The starting design is a nanobody of 118 residues, modelled against the CRISPR type III A-associated protein Csm2 from Galbibacter, or possibly one domain of it. All structures and outcomes here come from computation, and none from experiment.

The target sequence is: MKNIRQLVSNCREGNKKEIKKFIKELESREKTTPLLEAYSAVATAYKAKIALNPLKKIELLNTYKEAMDTIVEQQKSYEIVFLRFMIEKNIPYGLGLSNNLMQDYTYLTENTKEIEEQDFEESFQKFMNKFMELNRLS

The starting nanobody is: QVQLVESGGGLVRPGGSLRLSCAASGSNIRVLMMGWYRQAPGKQRELVARIFGYTEIDYADSVKGRFTISRDNAKNAVYLQMNSLKPEDTAVYYCNAIIKLRSVEEYWGQGTQVTVSS

Co-folded model of the target and the binder:
């Protein structure tokens, strides 16, 4: 998980090389847990970000959304909900694909104790906390 | 059931301006992308500008700083303000949209001629 978390953290600047590294890491893995499935869905969303064809971008975003919403419905954790919030904040407004922003923001702000309980790497905790600070909904 | 209605083409001198308009008609539609492509005689159709969703805008390098795309979400309309026109901008301009009605499909306008000439 440390490597995957570092790779996704490196994608925040939109650097295509870092995005491709993250996608390749997830494409080479067997998805044995809901968390790995959630990161695989995030990789699908990043494939949409770098795709050139608009129809392909929309297809990939729909694939992401179906997968991620199913995963969150089956297992709600701080990290998984954070991943959905992060992606939905970055989906262009007006596509109808960011309908979980308020409920996820509420969950994340009400469950910050899970960060301490899960003993995340300090760099990843800072990444998540900085993202939440920069993306307040209220 | 979806139609793209284009307007605004014409003849203009170099350095002049034109504004293209395109509106998507239909009930219960969601417009996912709208934009403009152009095709000059003997050349491939190329992207000019597009808006993905409401806010993600792409421009061809050849028009950056001269053309501005905008969208009126209430009207499902897209506009292309073309300033500092050059003879090289002469082409048929096509409205393009990706629209969800029952499924996600791509639509094209009939095209409008833009001619930049002395």

Numbering runs sequentially along each chain, without an antibody scheme. The nanobody sits across a largely nonpolar patch, formed by a target helix carrying Pro54, Leu55, Lys57 and Ile58 and a target loop running from Pro92 to Leu95.

From CDR1, binder Leu32 lies against target Ile58 and Leu95, and binder Met33 against target Pro54. In CDR2, binder Phe52 spans helix and loop, meeting Lys57, Ile58, Pro92 and Leu95. Binder Tyr54 rests on target Tyr93 and Gly94, with a hydrogen bond between the two tyrosines' backbones, and binder Glu56 leans on target Pro92. From CDR3, binder Ile98 covers target Pro54, Leu55 and Ile58, while binder Val104 also reaches Ile58. Each round makes substitutions in the current lead, initially this design, and is judged against it.

Round 1, I99V + R102T, is predicted to be harmful. Neither of these CDR3 positions has a consistent contact with the target beforehand, and afterwards the nanobody cannot be placed reliably. The contacts do not explain the loss, though an effect on the shape of CDR3 is conceivable.

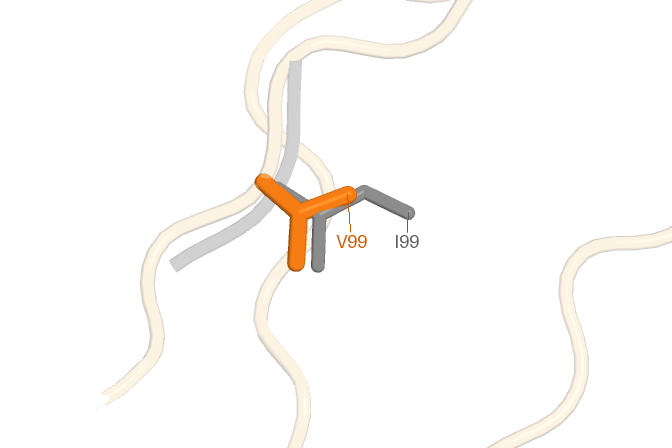
I99V is laid onto the earlier pose with no target residue near enough to draw; close-ups show old side chains in gray, new ones in orange and target residues in blue. The close-ups each come from a single predicted structure, whose polar contacts are dashed; a bond that most other predictions lack is treated as absent in the text.

In round 2, L32M + Y54S is predicted to be harmless, though no better, so the current lead stays. Binder Met32 keeps target Ile58 and Leu95 and extends to Leu97. Binder Ser54 gives up the ring's packing, but retains the backbone bond to target Tyr93 and adds a hydrogen bond to that same backbone. Elsewhere, binder Phe52 trades target Leu95 for Pro54, and binder Lys100 bonds to target Asn62. Gains and losses may simply cancel.

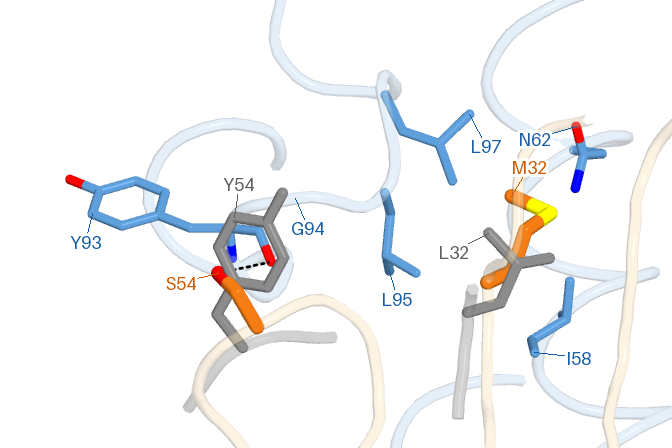
L32M + Y54S is shown with target Ile58, Asn62, Tyr93, Gly94, Leu95 and Leu97.

Round 3 makes Y54Q + T55Q, and the modelled interface deteriorates. Binder Tyr54 had been lying along the target loop, with Thr55 just brushing its Pro92 and Tyr93. The variant has no dependable binding position. Two flexible, polar glutamines may fit this edge less well, but their effects cannot be separated.

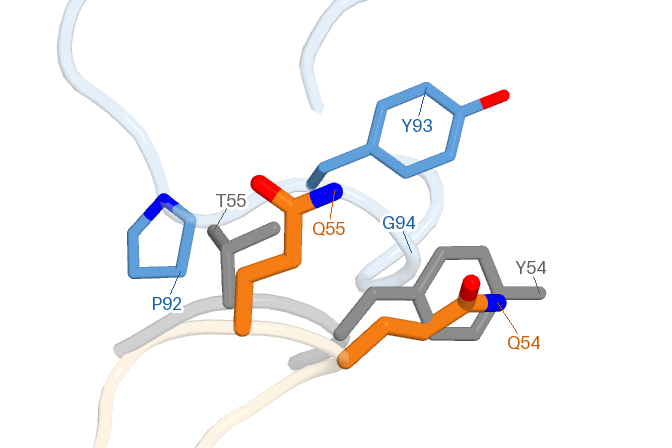
Y54Q + T55Q appears beside target Pro92, Tyr93 and Gly94.

L32W + E56D, in round 4, is predicted to be harmful. Tryptophan brings a broad double ring to where binder Leu32 met target Ile58 and Leu95, and aspartate shortens the side chain that reached target Pro92. Crowding or lost reach could be responsible, but the placement is too uncertain to tell.

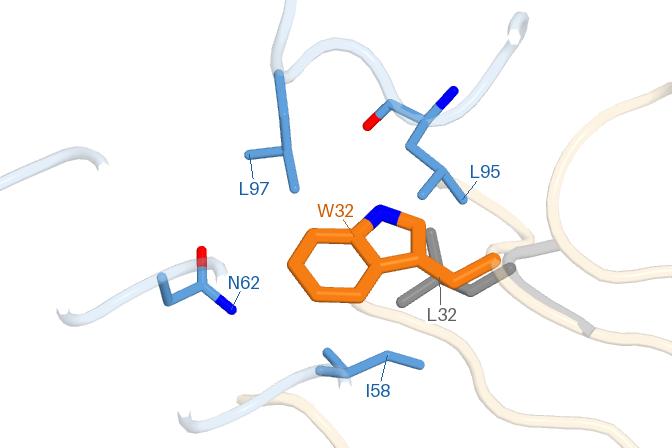
L32W is shown among target Ile58, Asn62, Leu95 and Leu97.

With G53K + Y54S in round 5, the modelled interface deteriorates sharply, and no trustworthy arrangement emerges. Binder Gly53 had been grazing target Pro92, Tyr93 and Leu95. Since Ser54 was tolerated in round 2, suspicion falls on the lysine. Glycine allows a close approach and unusual backbone angles, and a long, charged side chain could spoil either.

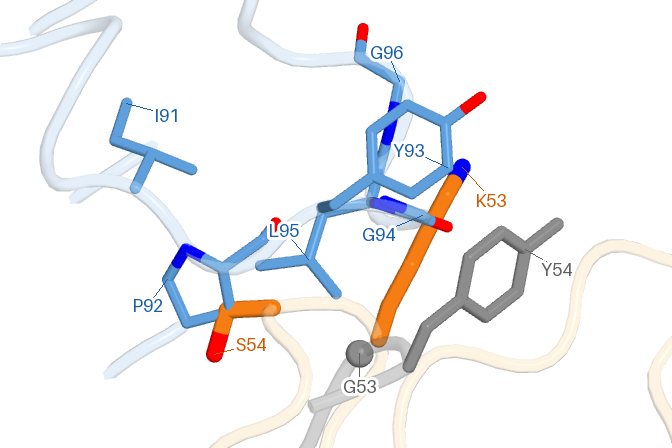
G53K + Y54S is laid onto the earlier pose, beside target residues Ile91 through Gly96.

Round 6 tries L32W + I98L, which is predicted to be harmful. Both original binder residues touch target Ile58, and the variant's contacts cannot be established. Leucine matches isoleucine in size but branches differently, which might matter against the helix. However, Trp32 has now appeared in two setbacks and could account for this one alone.

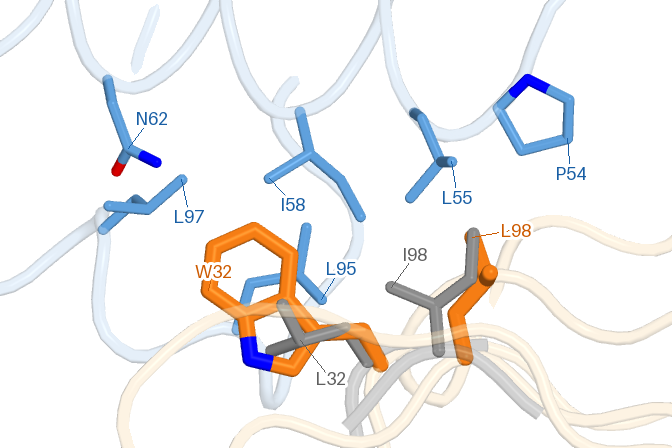
L32W + I98L is drawn with target Pro54, Leu55, Ile58, Asn62, Leu95 and Leu97.

Round 7 brings L32N + F52L, and the modelled interface improves, making this the current lead. Binder Asn32, although polar, still lies against target Ile58 and Leu95. Binder Leu52 holds those same residues while letting go of Lys57 and Pro92, which phenylalanine had reached. A smaller aliphatic group may settle more easily between helix and loop, but neither substitution can be credited alone.

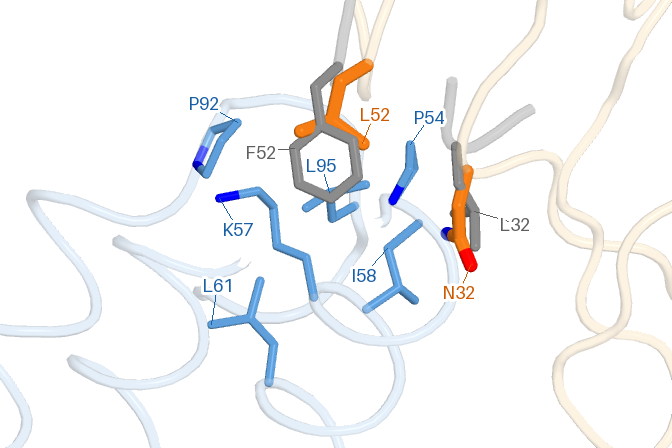
L32N + F52L is shown with target Pro54, Lys57, Ile58, Leu61, Pro92 and Leu95.

In round 8, Y54V + T55V is predicted to be very harmful. Before the change, binder Tyr54 bonds to the backbone of target Tyr93 and Thr55 skims that residue; after it, the complex is poorly defined. Valine branches close to the main chain, so at position 54 it may disfavor the backbone shape that bond requires.

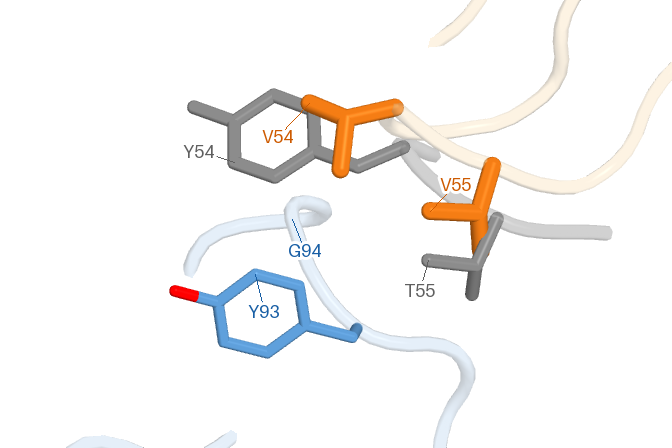
Y54V + T55V is seen next to target Tyr93 and Gly94.

The round 9 pair, R50V + I98N, makes the modelled interface deteriorate badly. In the current lead, binder Arg50 and Ile98 both press on target Pro54, and Ile98 also covers Leu55 and Ile58. No reliable placement survives. Valine shortens one side chain and asparagine makes the other polar, plausibly leaving this greasy stretch of helix poorly covered.

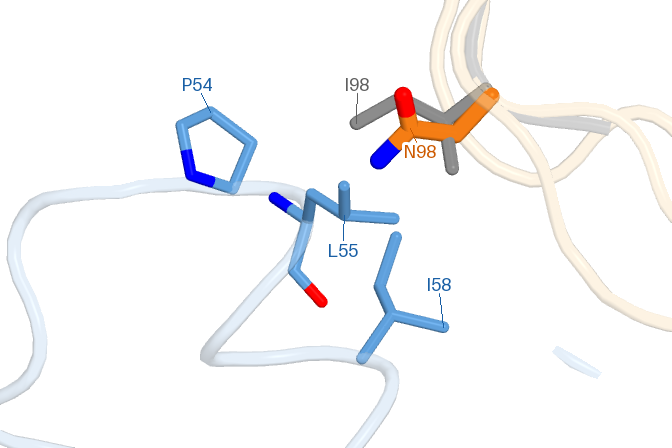
I98N is laid onto the earlier pose, facing target Pro54, Leu55 and Ile58.

R30Y + I98M, in round 10, is predicted to do severe harm. Binder Arg30 in CDR1 had been hydrogen bonding to the backbone of target Leu95, and tyrosine lacks its flexible, charged reach. Methionine keeps position 98 nonpolar but loses the compact branch. With the variant's position unresolved, either could be at fault.

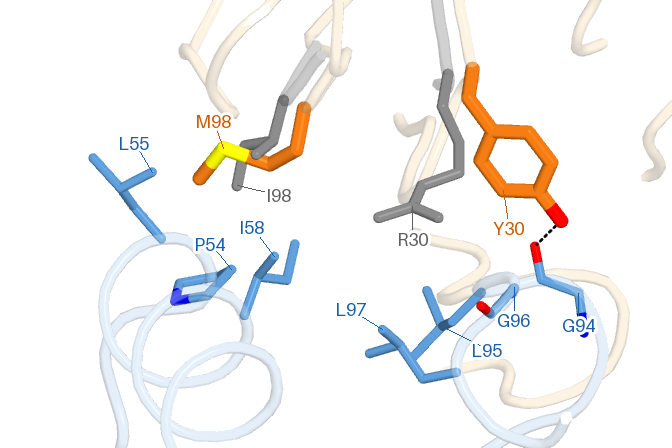
R30Y + I98M is shown with target Pro54, Leu55, Ile58 and Gly94 through Leu97.

Round 11 makes R30H + I98Y, and the modelled interface deteriorates greatly, leaving no credible docking. Histidine may be too short to reproduce the arginine's bond to target Leu95, and tyrosine may be too bulky for the spot binder Ile98 fills on the helix. Because the same two positions change together again, the blame stays undivided.

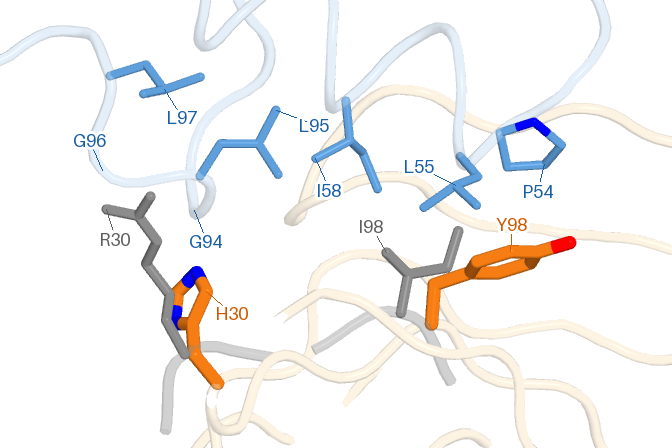
R30H + I98Y is drawn with target Pro54, Leu55, Ile58 and Gly94 through Leu97.

For round 12, Y54M + E56R is predicted to be strongly harmful. It removes the binder ring that lay on target Tyr93 and Gly94 and reverses the charge beside target Pro92. The glutamate had no salt bridge to lose, so a specific electrostatic explanation would be speculation, especially as the new arrangement is uncertain.

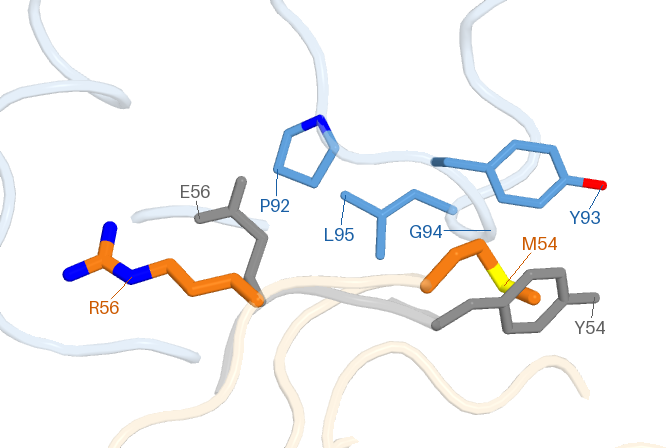
Y54M + E56R is laid onto the earlier pose, by target Pro92, Tyr93, Gly94 and Leu95.

Round 13, R50Y + D58T, is predicted to be helpful and becomes the current lead. Binder Tyr50 takes over the arginine's contact with target Pro54, and aromatic faces generally suit proline rings. Nearby, binder Met33 regains Pro54 and binder Leu52 picks up target Pro92. Binder position 58 makes no lasting contact as aspartate or threonine. Tyrosine is therefore the more obvious explanation, although removing the aspartate's charge may contribute.

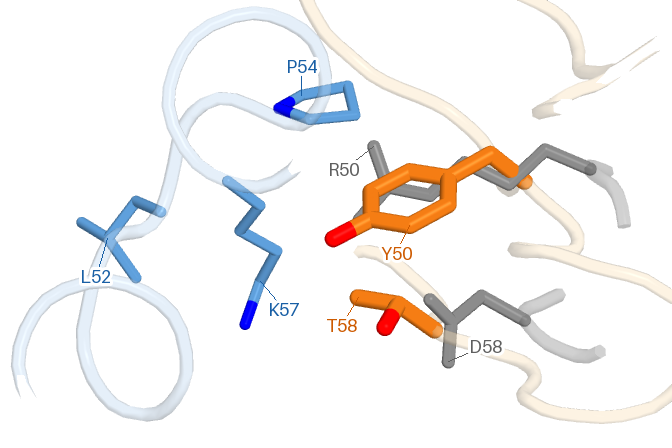
R50Y + D58T is shown with target Leu52, Pro54 and Lys57.

In round 14, N32Q + I98T makes the modelled interface deteriorate. Binder Gln32 keeps target Ile58 and Leu95 and even adds a hydrogen bond to the Leu95 backbone. Binder Thr98, smaller and more polar than isoleucine, retains Ile58 but loses Pro54 and Leu55. The likeliest reading is that the extra bond cannot pay for the lost nonpolar coverage.

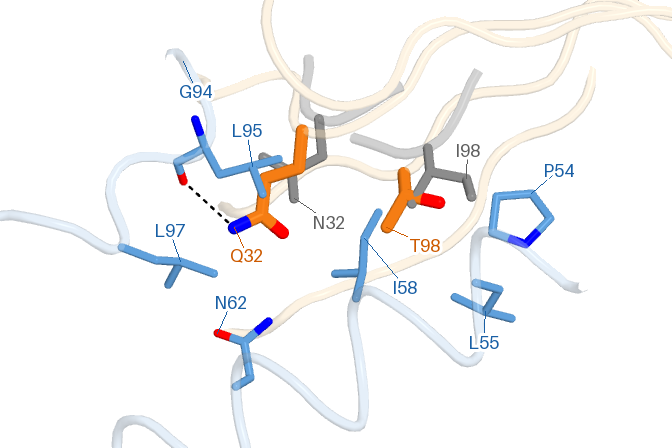
N32Q + I98T appears with target Pro54, Leu55, Ile58, Asn62, Gly94, Leu95 and Leu97.

With N32L + V104I in round 15, the modelled interface improves, and the variant takes over as the current lead. Restored binder Leu32 meets target Ile58 and Leu95 as asparagine did, now with matching nonpolar chemistry. Binder Ile104 only skims target Leu55, Ile58 and Asn62, whereas valine sat firmly on Ile58. Binder Tyr50 also gains a hydrogen bond to the backbone of target Leu52. The result hints that Leu52 of the binder, more than Asn32, drove round 7, though no variant isolates it.

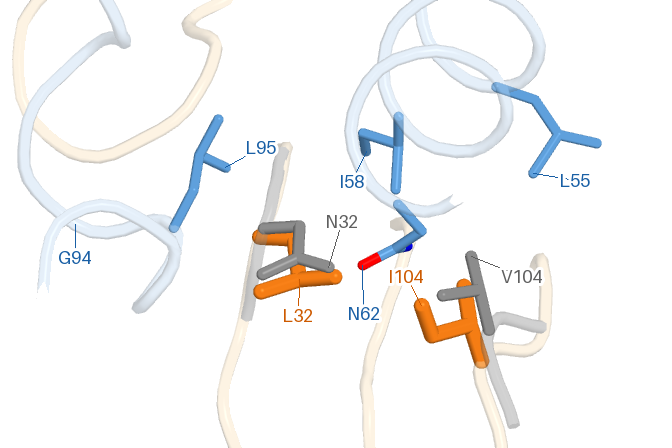
N32L + V104I is drawn with target Leu55, Ile58, Asn62, Gly94 and Leu95.

Round 16 tries G53L + E56I, which is predicted to be highly harmful. Binder Gly53 had been lightly touching target Tyr93, Gly94 and Leu95, with Glu56 against Pro92. Both replacements are hydrophobic, like much of this site, yet the nanobody finds no convincing position. There may be no room for a side chain at 53, whatever its chemistry.

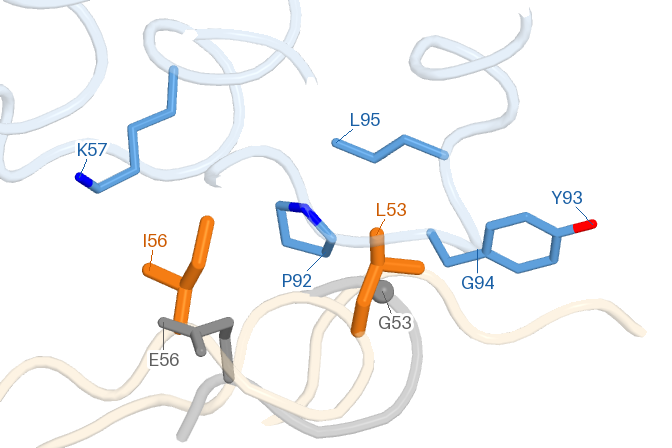
G53L + E56I is shown with target Lys57 and Pro92 through Leu95.

Under G53L + Y54S, in round 17, the modelled interface deteriorates steeply. Both positions had lain along the target loop, and their new contacts cannot be determined. Here binder Glu56 is intact and Ser54 is a change tolerated earlier, albeit in another background, which strengthens the inference that losing Gly53 is costly.

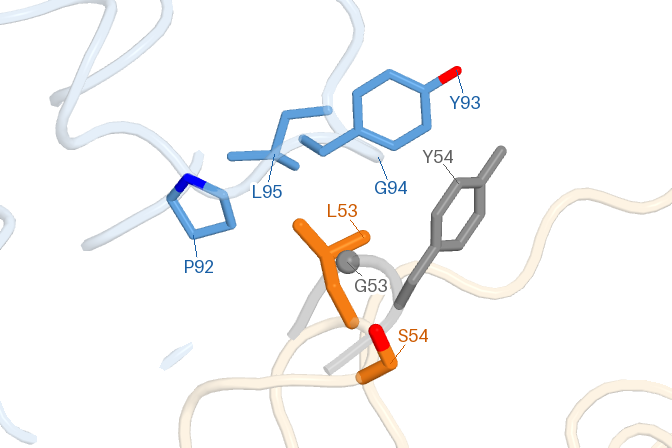
G53L + Y54S is seen beside target Pro92, Tyr93, Gly94 and Leu95.

Round 18, Y50R + Y54D, is predicted to be very harmful, and the binding mode becomes unclear. Returning to arginine removes the binder ring on target Pro54 and the hydroxyl able to bond to target Leu52. Aspartate, meanwhile, puts a negative charge against the backbone around target Tyr93. Earlier leads docked with Arg50, so Asp54 probably shares responsibility.

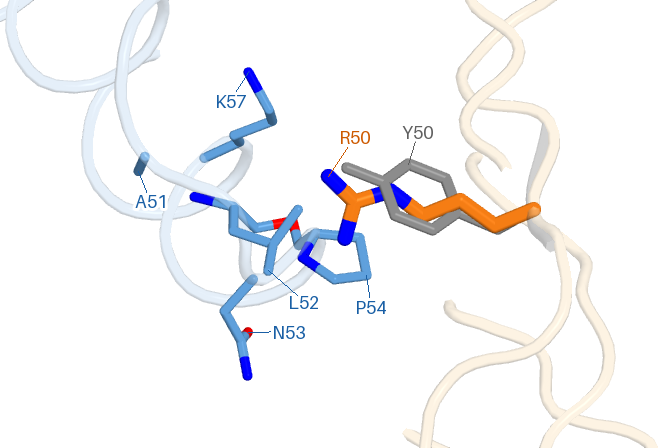
Y50R is laid onto the earlier pose, near target Ala51, Leu52, Asn53, Pro54 and Lys57.

The best design overall comes from round 15 and carries R50Y + F52L + D58T + V104I, with position 32 back at leucine. It is predicted to be far better than the start, although confidence in its interface is only moderate. In its final model, binder Leu52 reaches target Lys57, Ile58, Pro92 and Leu95, just as phenylalanine originally did.

Its sequence is: QVQLVESGGGLVRPGGSLRLSCAASGSNIRVLMMGWYRQAPGKQRELVAYILGYTEITYADSVKGRFTISRDNAKNAVYLQMNSLKPEDTAVYYCNAIIKLRSIEEYWGQGTQVTVSS

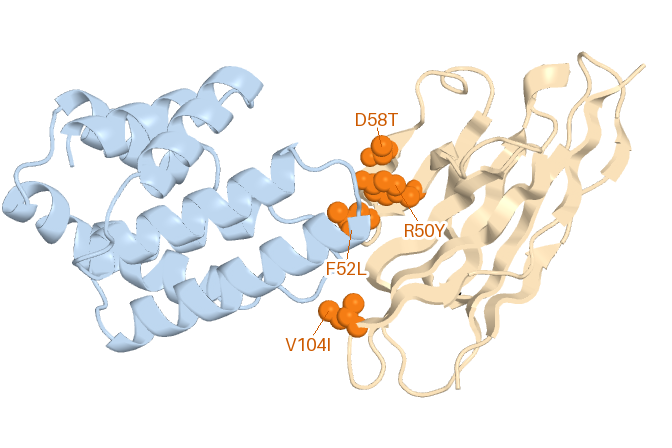
The whole final complex shows the target in pale blue and the binder in pale orange, with side chains that differ from the start as orange spheres.

What the predictions favor against this target is close, mostly nonpolar coverage of its Pro54, Leu55, Ile58, Pro92 and Leu95, edged by hydrogen bonds to its backbone. On the helix side, they favor binder Ile98 and Met33, together with Tyr50, whose ring meets target Pro54 and which also bonds to the backbone of target Leu52. Between helix and loop, they favor medium-sized aliphatic side chains, with leucine at binder positions 32 and 52. Position 32 also accommodates methionine or asparagine. Along the target loop, they favor binder Gly53, a residue at 54 that preserves the backbone bond to target Tyr93, as tyrosine and serine do, and retention of Glu56. Binder Thr58 and Ile104 come with improvements but have no clear contact role.

The predictions argue against any side chain at binder position 53, tryptophan at 32, and replacing Ile98, particularly with something smaller and polar. They also counsel caution over changing Arg30. Since every substitution came with a partner, these are inferences from paired changes, firmest where the same pattern recurs.